# Designing a minibinder against RimP

Target, ribosome maturation factor RimP from Spirochaetota (possibly one domain): MAEEKDFENSIETLLAKIGLSLLEFSVSRHRGSVAVKAVVYAPSGTGTEECAKAYRLILPQVQLVYGTQNPTIEVSSPGIDRIIKHPREWKAFLGKRVKILLAHSDDWISGTLKAWEEGRVTIEGIEGLEAIELASIQKARLDASGKGE

Starting binder, 94 residues: NLEFLEKILRDVEFLFRFLEEEIEEAEKEGKPLVIIVNFVYRFDPNNPPSAEVRIRISPNEDGSPEEGIESLEEQIERLREEIEELEEEIERLR

The binder's second strand pairs with the target strand spanning Thr72 to Ser76, while its first helix lies against the target helix bearing Thr48, Ala52, Tyr55 and Arg56. All structures and binding effects here, however believable, are computed rather than measured.

Each mutant is built on and compared with the template, the best design so far. Mutated residues belong to the binder, and the residues they contact belong to the target.

## Threonine in place of Asp11, leucine in place of Ser50

Q: Asp11, in the first helix, hydrogen-bonds to Thr48, and Ser50, in the second strand, touches Ile80. What do these mutations do?

A: Predicted affinity is essentially unchanged, so the template stays. Leu50 also reaches Ala144, but Thr11 lacks the hydrogen bond and binder Arg56 loses its salt bridge to Glu74. Gains and losses may cancel.

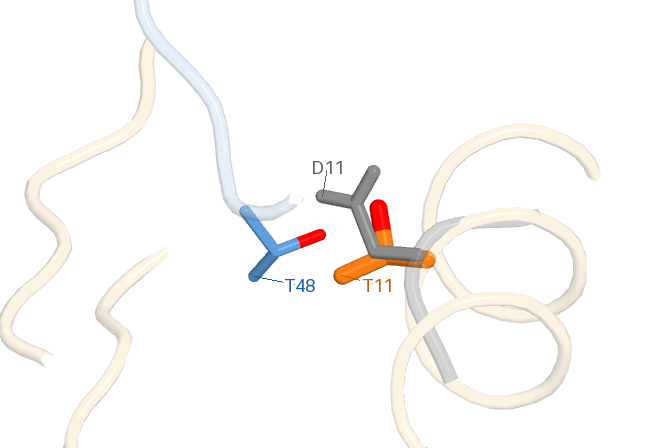
Threonine in place of Asp11 near target Thr48, with the old side chain gray, the new orange and the target blue. The close-ups each come from a single predicted structure, whose polar contacts are dashed; the text follows the consensus of the predictions, so the two can differ.

## Isoleucine in place of Glu22, alanine in place of Ser50, arginine in place of Glu70

Q: Helical Glu22 pairs with target Arg56, Ser50 touches Ile80, and Glu70, in the second helix, has no steady contact. How does this mutant fare?

A: Computed binding goes up, making it the template. Ile22 packs against Tyr55, Ala50 keeps Ile80, and Arg70 stays clear. Binder Glu25 takes over the salt bridge and binder Arg42 forms another with Asp81, so hydrophobic contact probably comes without sacrificing charge pairing.

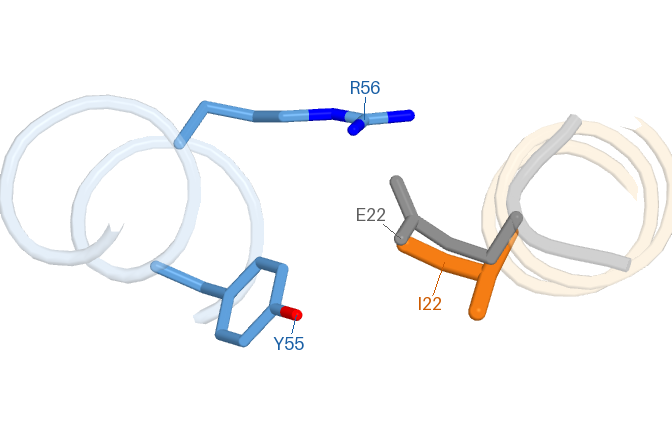
Isoleucine in place of Glu22, near target Tyr55 and Arg56.

## Glutamine in place of Glu52, phenylalanine in place of Val53, serine in place of Arg54

Q: Along the second strand, Glu52 touches Gly79, Val53 contacts Gly47, Thr48, Cys51 and Ser77, and Arg54 salt-bridges to Glu74. What follows?

A: This is a better predicted binder and becomes the template. Gln52 hydrogen-bonds to the Ser77 backbone and adds Pro78, Phe53 lies against Thr48 and Cys51, and Ser54 touches only Ser76. A closer fit around the target loop may outweigh the lost salt bridge.

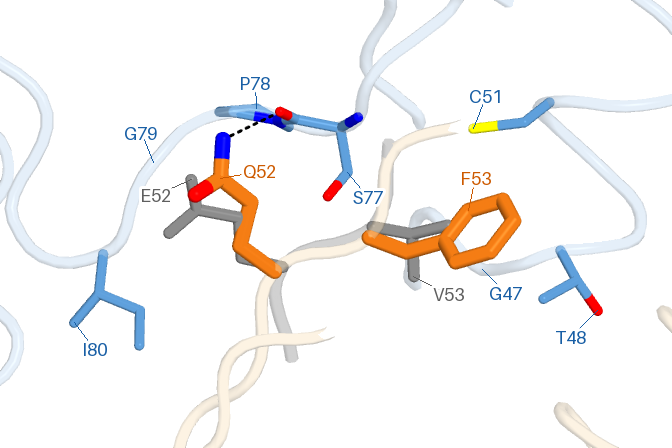
Phenylalanine in place of Val53 and glutamine in place of Glu52, near target Thr48, Cys51 and Ser77 to Ile80.

## Glycine in place of Arg42, alanine in place of both Arg56 and Pro59

Q: Arg42, in the first strand, contacts Ile80 and Asp81. Binder Arg56, in the second, touches Thr72 and Glu74, and loop residue Pro59 touches Asn70. What does trimming them do?

A: Predicted affinity is much lower. Ala59 keeps Asn70, but Gly42 loses both partners and Ala56 loses Thr72. Glycine may also destabilize the strand.

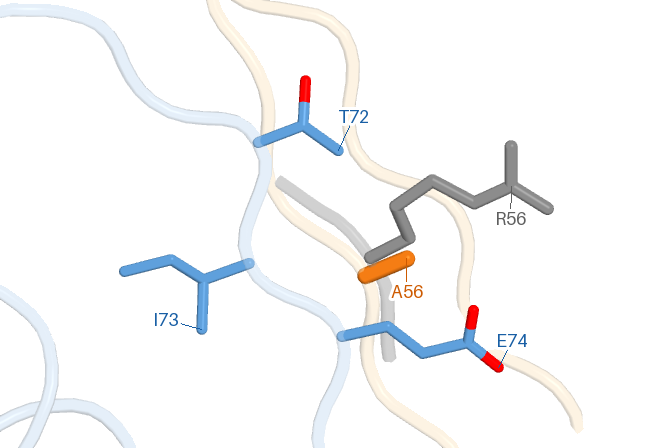
Alanine in place of binder Arg56, near target Thr72 to Glu74.

## Proline in place of Ile22, valine in place of Ile55, leucine in place of Pro59

Q: Ile22 touches Tyr55, Ile55 pairs with the Val75 backbone, and Pro59 meets Asn70. What happens?

A: Computed binding goes down sharply. Val55 and Leu59 keep those contacts, but Pro22 leaves Tyr55 and binder Glu25 loses its salt bridge. Proline plausibly distorts the helix.

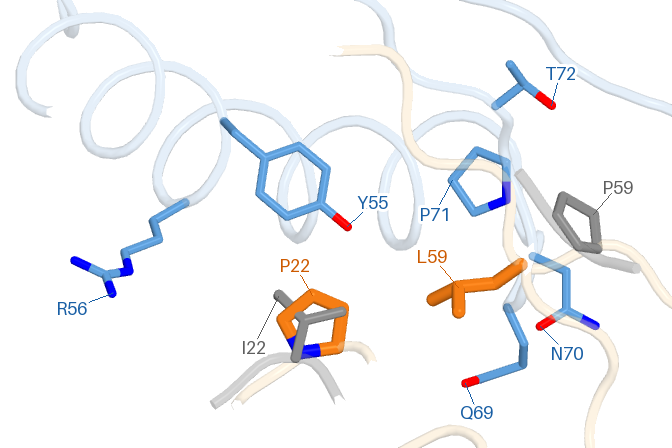
Leucine in place of Pro59 and proline in place of Ile22, near target Asn70, Tyr55 and Arg56.

## Asparagine in place of Leu15, tyrosine in place of Glu25, lysine in place of Arg56

Q: In the first helix, Leu15 touches Thr48 and Glu25 pairs with target Arg56. Binder Arg56 rests on Thr72 and Glu74. What is the effect?

A: The mutant is a far poorer predicted binder. Asn15 and Lys56 keep their partners, but Tyr25 has none, and binder Asp11 loses contacts with Gly47 and Thr48. The helix likely loosens at both sites.

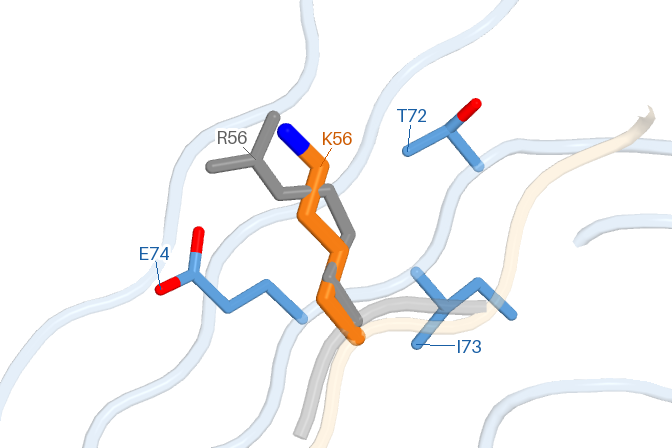
Lysine in place of binder Arg56, near target Thr72 to Glu74.

## Phenylalanine in place of both Leu15 and Arg56, leucine in place of Ala51

Q: Leu15 touches Thr48, binder Arg56 meets Thr72 and Glu74, and strand residue Ala51 grazes Ser77 and Ile80. How do these hydrophobic replacements fare?

A: Predicted affinity is far lower. Both phenylalanines keep the old partners and Leu51 still grazes Ser77, so the contacts do not explain the drop.

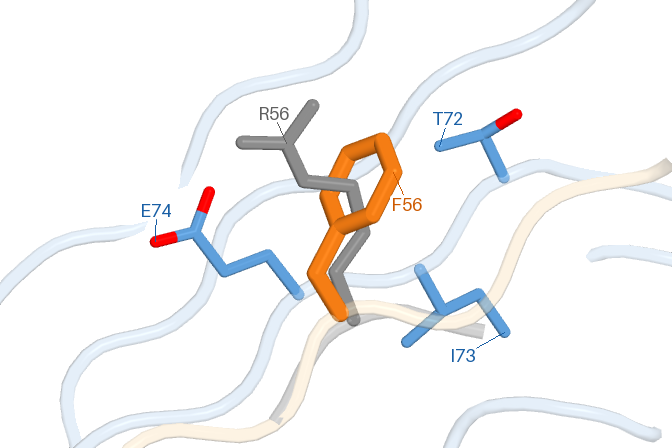
Phenylalanine in place of binder Arg56, near target Thr72 to Glu74.

## Tyrosine in place of Phe14, valine in place of Glu21, phenylalanine in place of Arg56

Q: Helical Phe14 covers Thr48, Glu49 and Ala52, Glu21 pairs with target Arg56, and binder Arg56 meets Thr72 and Glu74. What results?

A: Computed binding goes down. Phe56 keeps its partners, but Tyr14 loses Ala52, Val21 cannot form the salt bridge, and binder Asp11 loses hydrogen bonds to Thr48. The helix may sit less snugly.

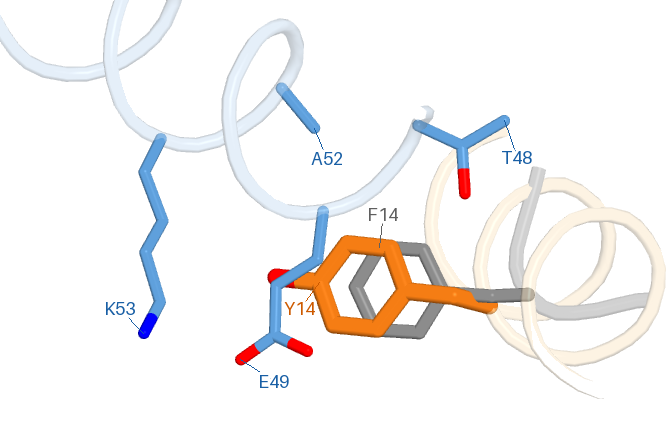
Tyrosine in place of Phe14, near target Thr48, Glu49 and Ala52.

## Valine in place of both Gln52 and Ile57

Q: Gln52 contacts Ser77 to Gly79, while Ile57 touches Tyr55 and pairs with the Ile73 backbone. What do two valines do to this strand?

A: They make a much poorer predicted binder. Val57 keeps both partners, but Val52 retains only Gly79. Losing the Ser77 hydrogen bond probably contributes.

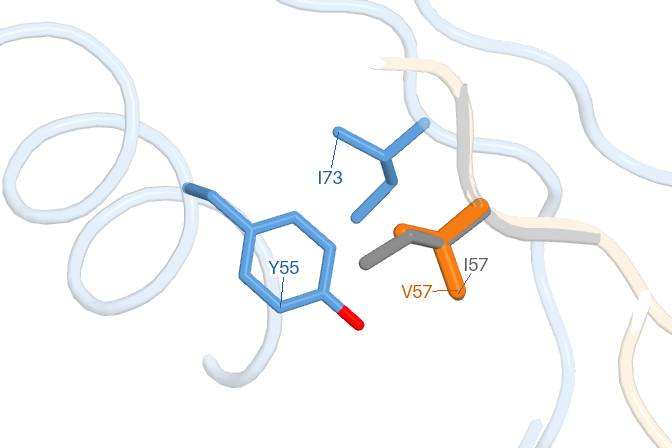
Valine in place of Ile57, near target Tyr55 and Ile73.

## Glutamate in place of both Pro48 and Ala50, methionine in place of Arg56

Q: Loop residue Pro48 touches Ala144, Ala50 touches Ile80, and binder Arg56 meets Thr72 and Glu74. Which way does the prediction move?

A: Predicted affinity is lower. Glu50 and Met56 keep their partners, but Glu48 leaves Ala144, and binder Asp11 loses hydrogen bonds. Negative charge may suit the hydrophobic Ile80 and Ala144 poorly.

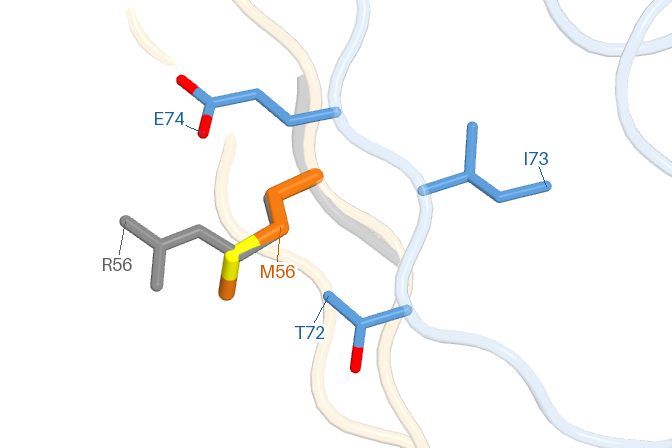
Methionine in place of binder Arg56, near target Thr72 to Glu74.

## Arginine in place of Glu21, histidine in place of Ile57

Q: Glu21 salt-bridges to target Arg56, and Ile57 contacts Tyr55 and Ile73. How does this mutant compare?

A: Computed binding goes up, and it becomes the template. Arg21 has no steady partner, but His57 keeps the strand pairing, hydrogen-bonds to Tyr55 and reaches Leu59, while binder Ile55 gains Cys51 and Ala52. A polar ring seems suited to Tyr55, though neither mutation is tried alone.

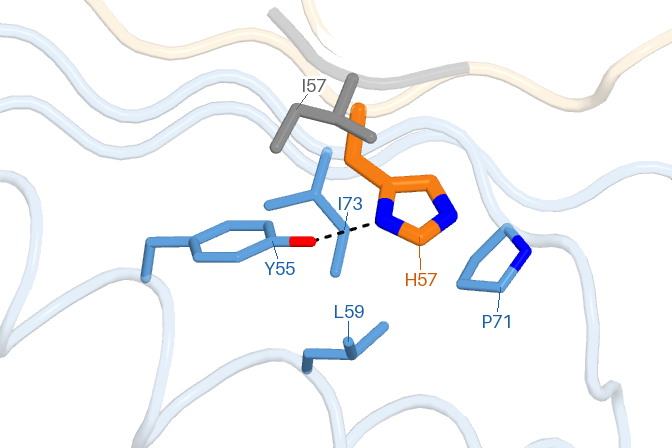
Histidine in place of Ile57, near target Tyr55, Leu59 and Ile73.

## Serine in place of Ile22, valine in place of both Ala50 and Ala51

Q: Ile22 now only brushes target Arg56, Ala50 touches Ile80, and Ala51 skims the same loop. What happens?

A: Predicted affinity is much lower, and no reliable binding arrangement emerges. The branched valines might crowd the loop.

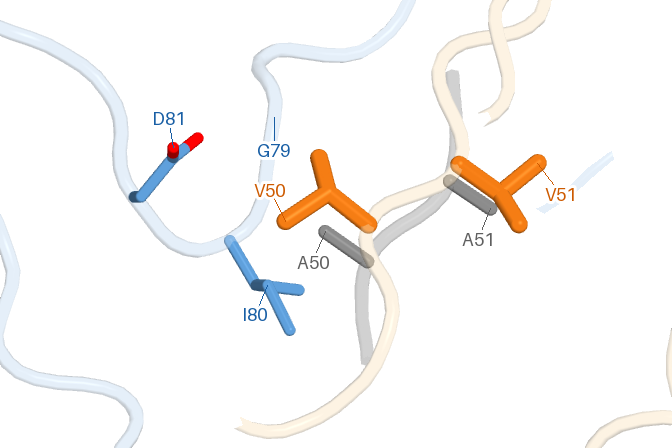
Valine in place of Ala50 and Ala51, near target Gly79 to Asp81.

## Histidine in place of both Phe14 and Phe53, aspartate in place of Glu25

Q: Both phenylalanines lie against Thr48, and Glu25 pairs with target Arg56. What do similar-shaped replacements do?

A: Computed binding goes down steeply, and the binder's placement is uncertain. Polar rings may weaken hydrophobic packing, and aspartate may be too short for the salt bridge.

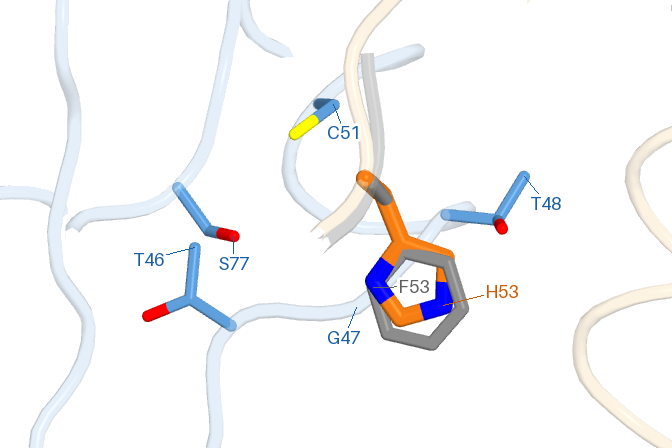
Histidine in place of Phe53, near target Gly47, Thr48, Cys51 and Ser77.

## Leucine in place of both Asp11 and Tyr41, phenylalanine in place of Arg56

Q: Asp11 hydrogen-bonds to Thr48, first-strand Tyr41 grazes Ile80, and binder Arg56 touches Glu74. What follows?

A: This is a far poorer predicted binder, with no trustworthy modelled complex. Leucine cannot supply aspartate's side-chain hydrogen bonds, which is one possible cause.

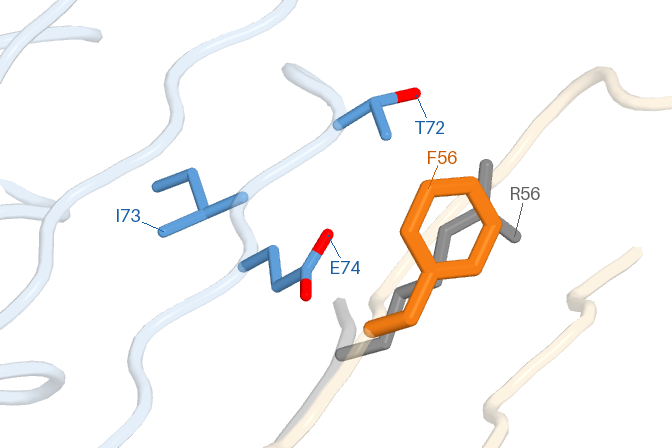
Phenylalanine in place of binder Arg56, near target Thr72 to Glu74.

## Serine in place of both Lys7 and Asp11, valine in place of Ile55

Q: Helical Lys7 skims Gly47, Asp11 holds Thr48, and Ile55 now packs against Cys51, Ala52 and Tyr55. How do shorter side chains fare?

A: Predicted affinity is far lower, and the docking is unresolved. Ser11 and Val55 may fall short of their partners.

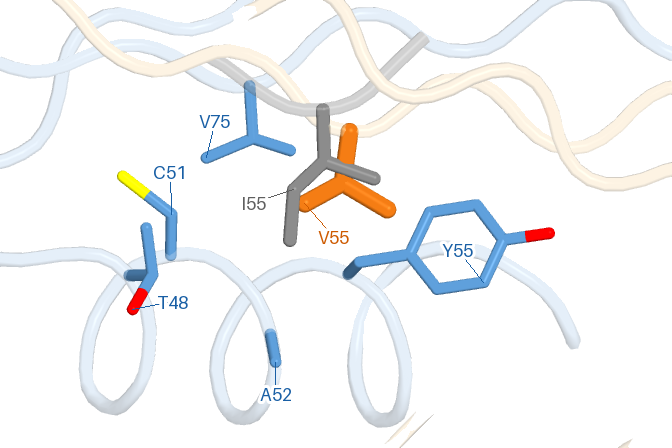
Valine in place of Ile55, near target Cys51, Ala52, Tyr55 and Val75.

## Histidine in place of both Phe14 and Ala51, isoleucine in place of Val40

Q: Phe14 covers Thr48, Glu49 and Ala52, while Ala51 and first-strand Val40 graze Ile80. What is the result?

A: Computed binding goes down greatly, leaving no dependable structure to inspect. Polarity at 14 or bulk at 51 could be responsible.

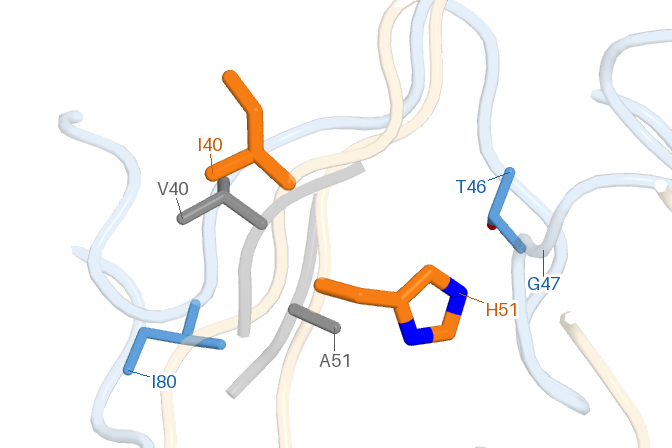
Histidine in place of Ala51 and isoleucine in place of Val40, near target Thr46, Gly47 and Ile80.

## Lysine in place of Leu15, histidine in place of Ile55, tryptophan in place of Ser58

Q: Leu15 and Ile55 pack against the target helix, and strand residue Ser58 brushes Pro71 and Thr72. What do these mutations do?

A: The mutant is a much poorer predicted binder, without a convincing placement. Burying polar groups at 15 and 55 may be costly.

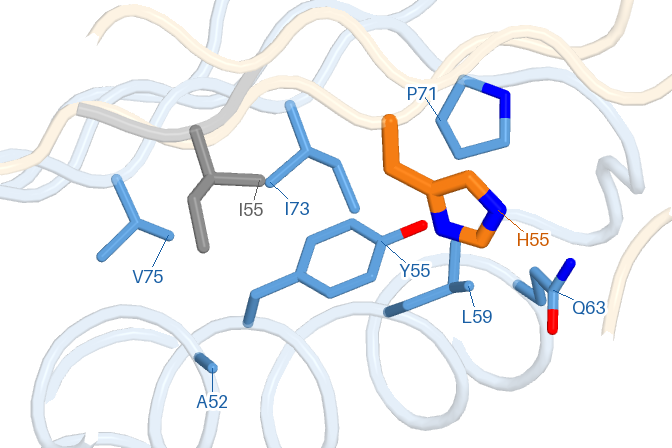
Histidine in place of Ile55, laid onto the template's pose near target Ala52, Tyr55 and Val75.

## What the target wants

The best design is the template carrying Arg21, Ile22, Ala50, Gln52, Phe53, Ser54, His57 and Arg70. Its predicted affinity is much higher than the starting binder's, and its interface is modelled with confidence.

Final sequence: NLEFLEKILRDVEFLFRFLERIIEEAEKEGKPLVIIVNFVYRFDPNNPPAAQFSIRHSPNEDGSPEEGIRSLEEQIERLREEIEELEEEIERLR

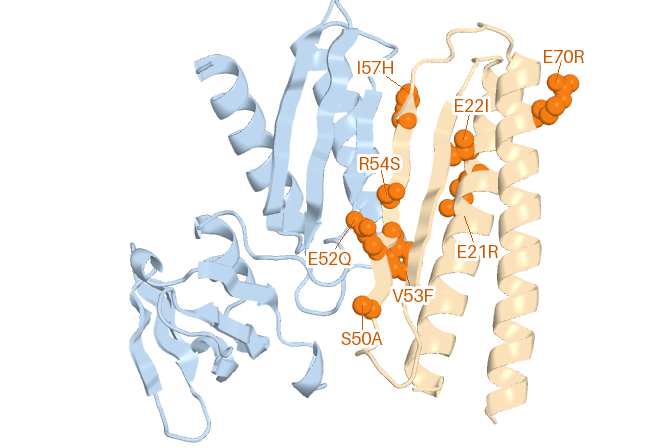
The final complex, with the target pale blue, the binder pale orange and side chains that differ from the start as orange spheres.

Because mutations come in groups, each position's role is inferred. The predictions favor a binder strand whose residues 53, 55 and 57 pair with the backbone of target Ser77, Val75 and Ile73. Hydrophobic Phe14, Leu15, Phe18, Phe53 and Ile55 cover the target helix. Around them, binder Asp11, Gln52 and His57 hydrogen-bond to Thr48, Ser77 and Tyr55, while binder Glu25 and Arg42 offer opposite charges to target Arg56 and Asp81.

The predictions also favor keeping binder Arg56 and a small residue at 51. They argue against polar replacements in the hydrophobic patch, shortening Ile55, acidic residues facing target Ile80 and Ala144, proline within the binder's first helix and glycine in its first strand.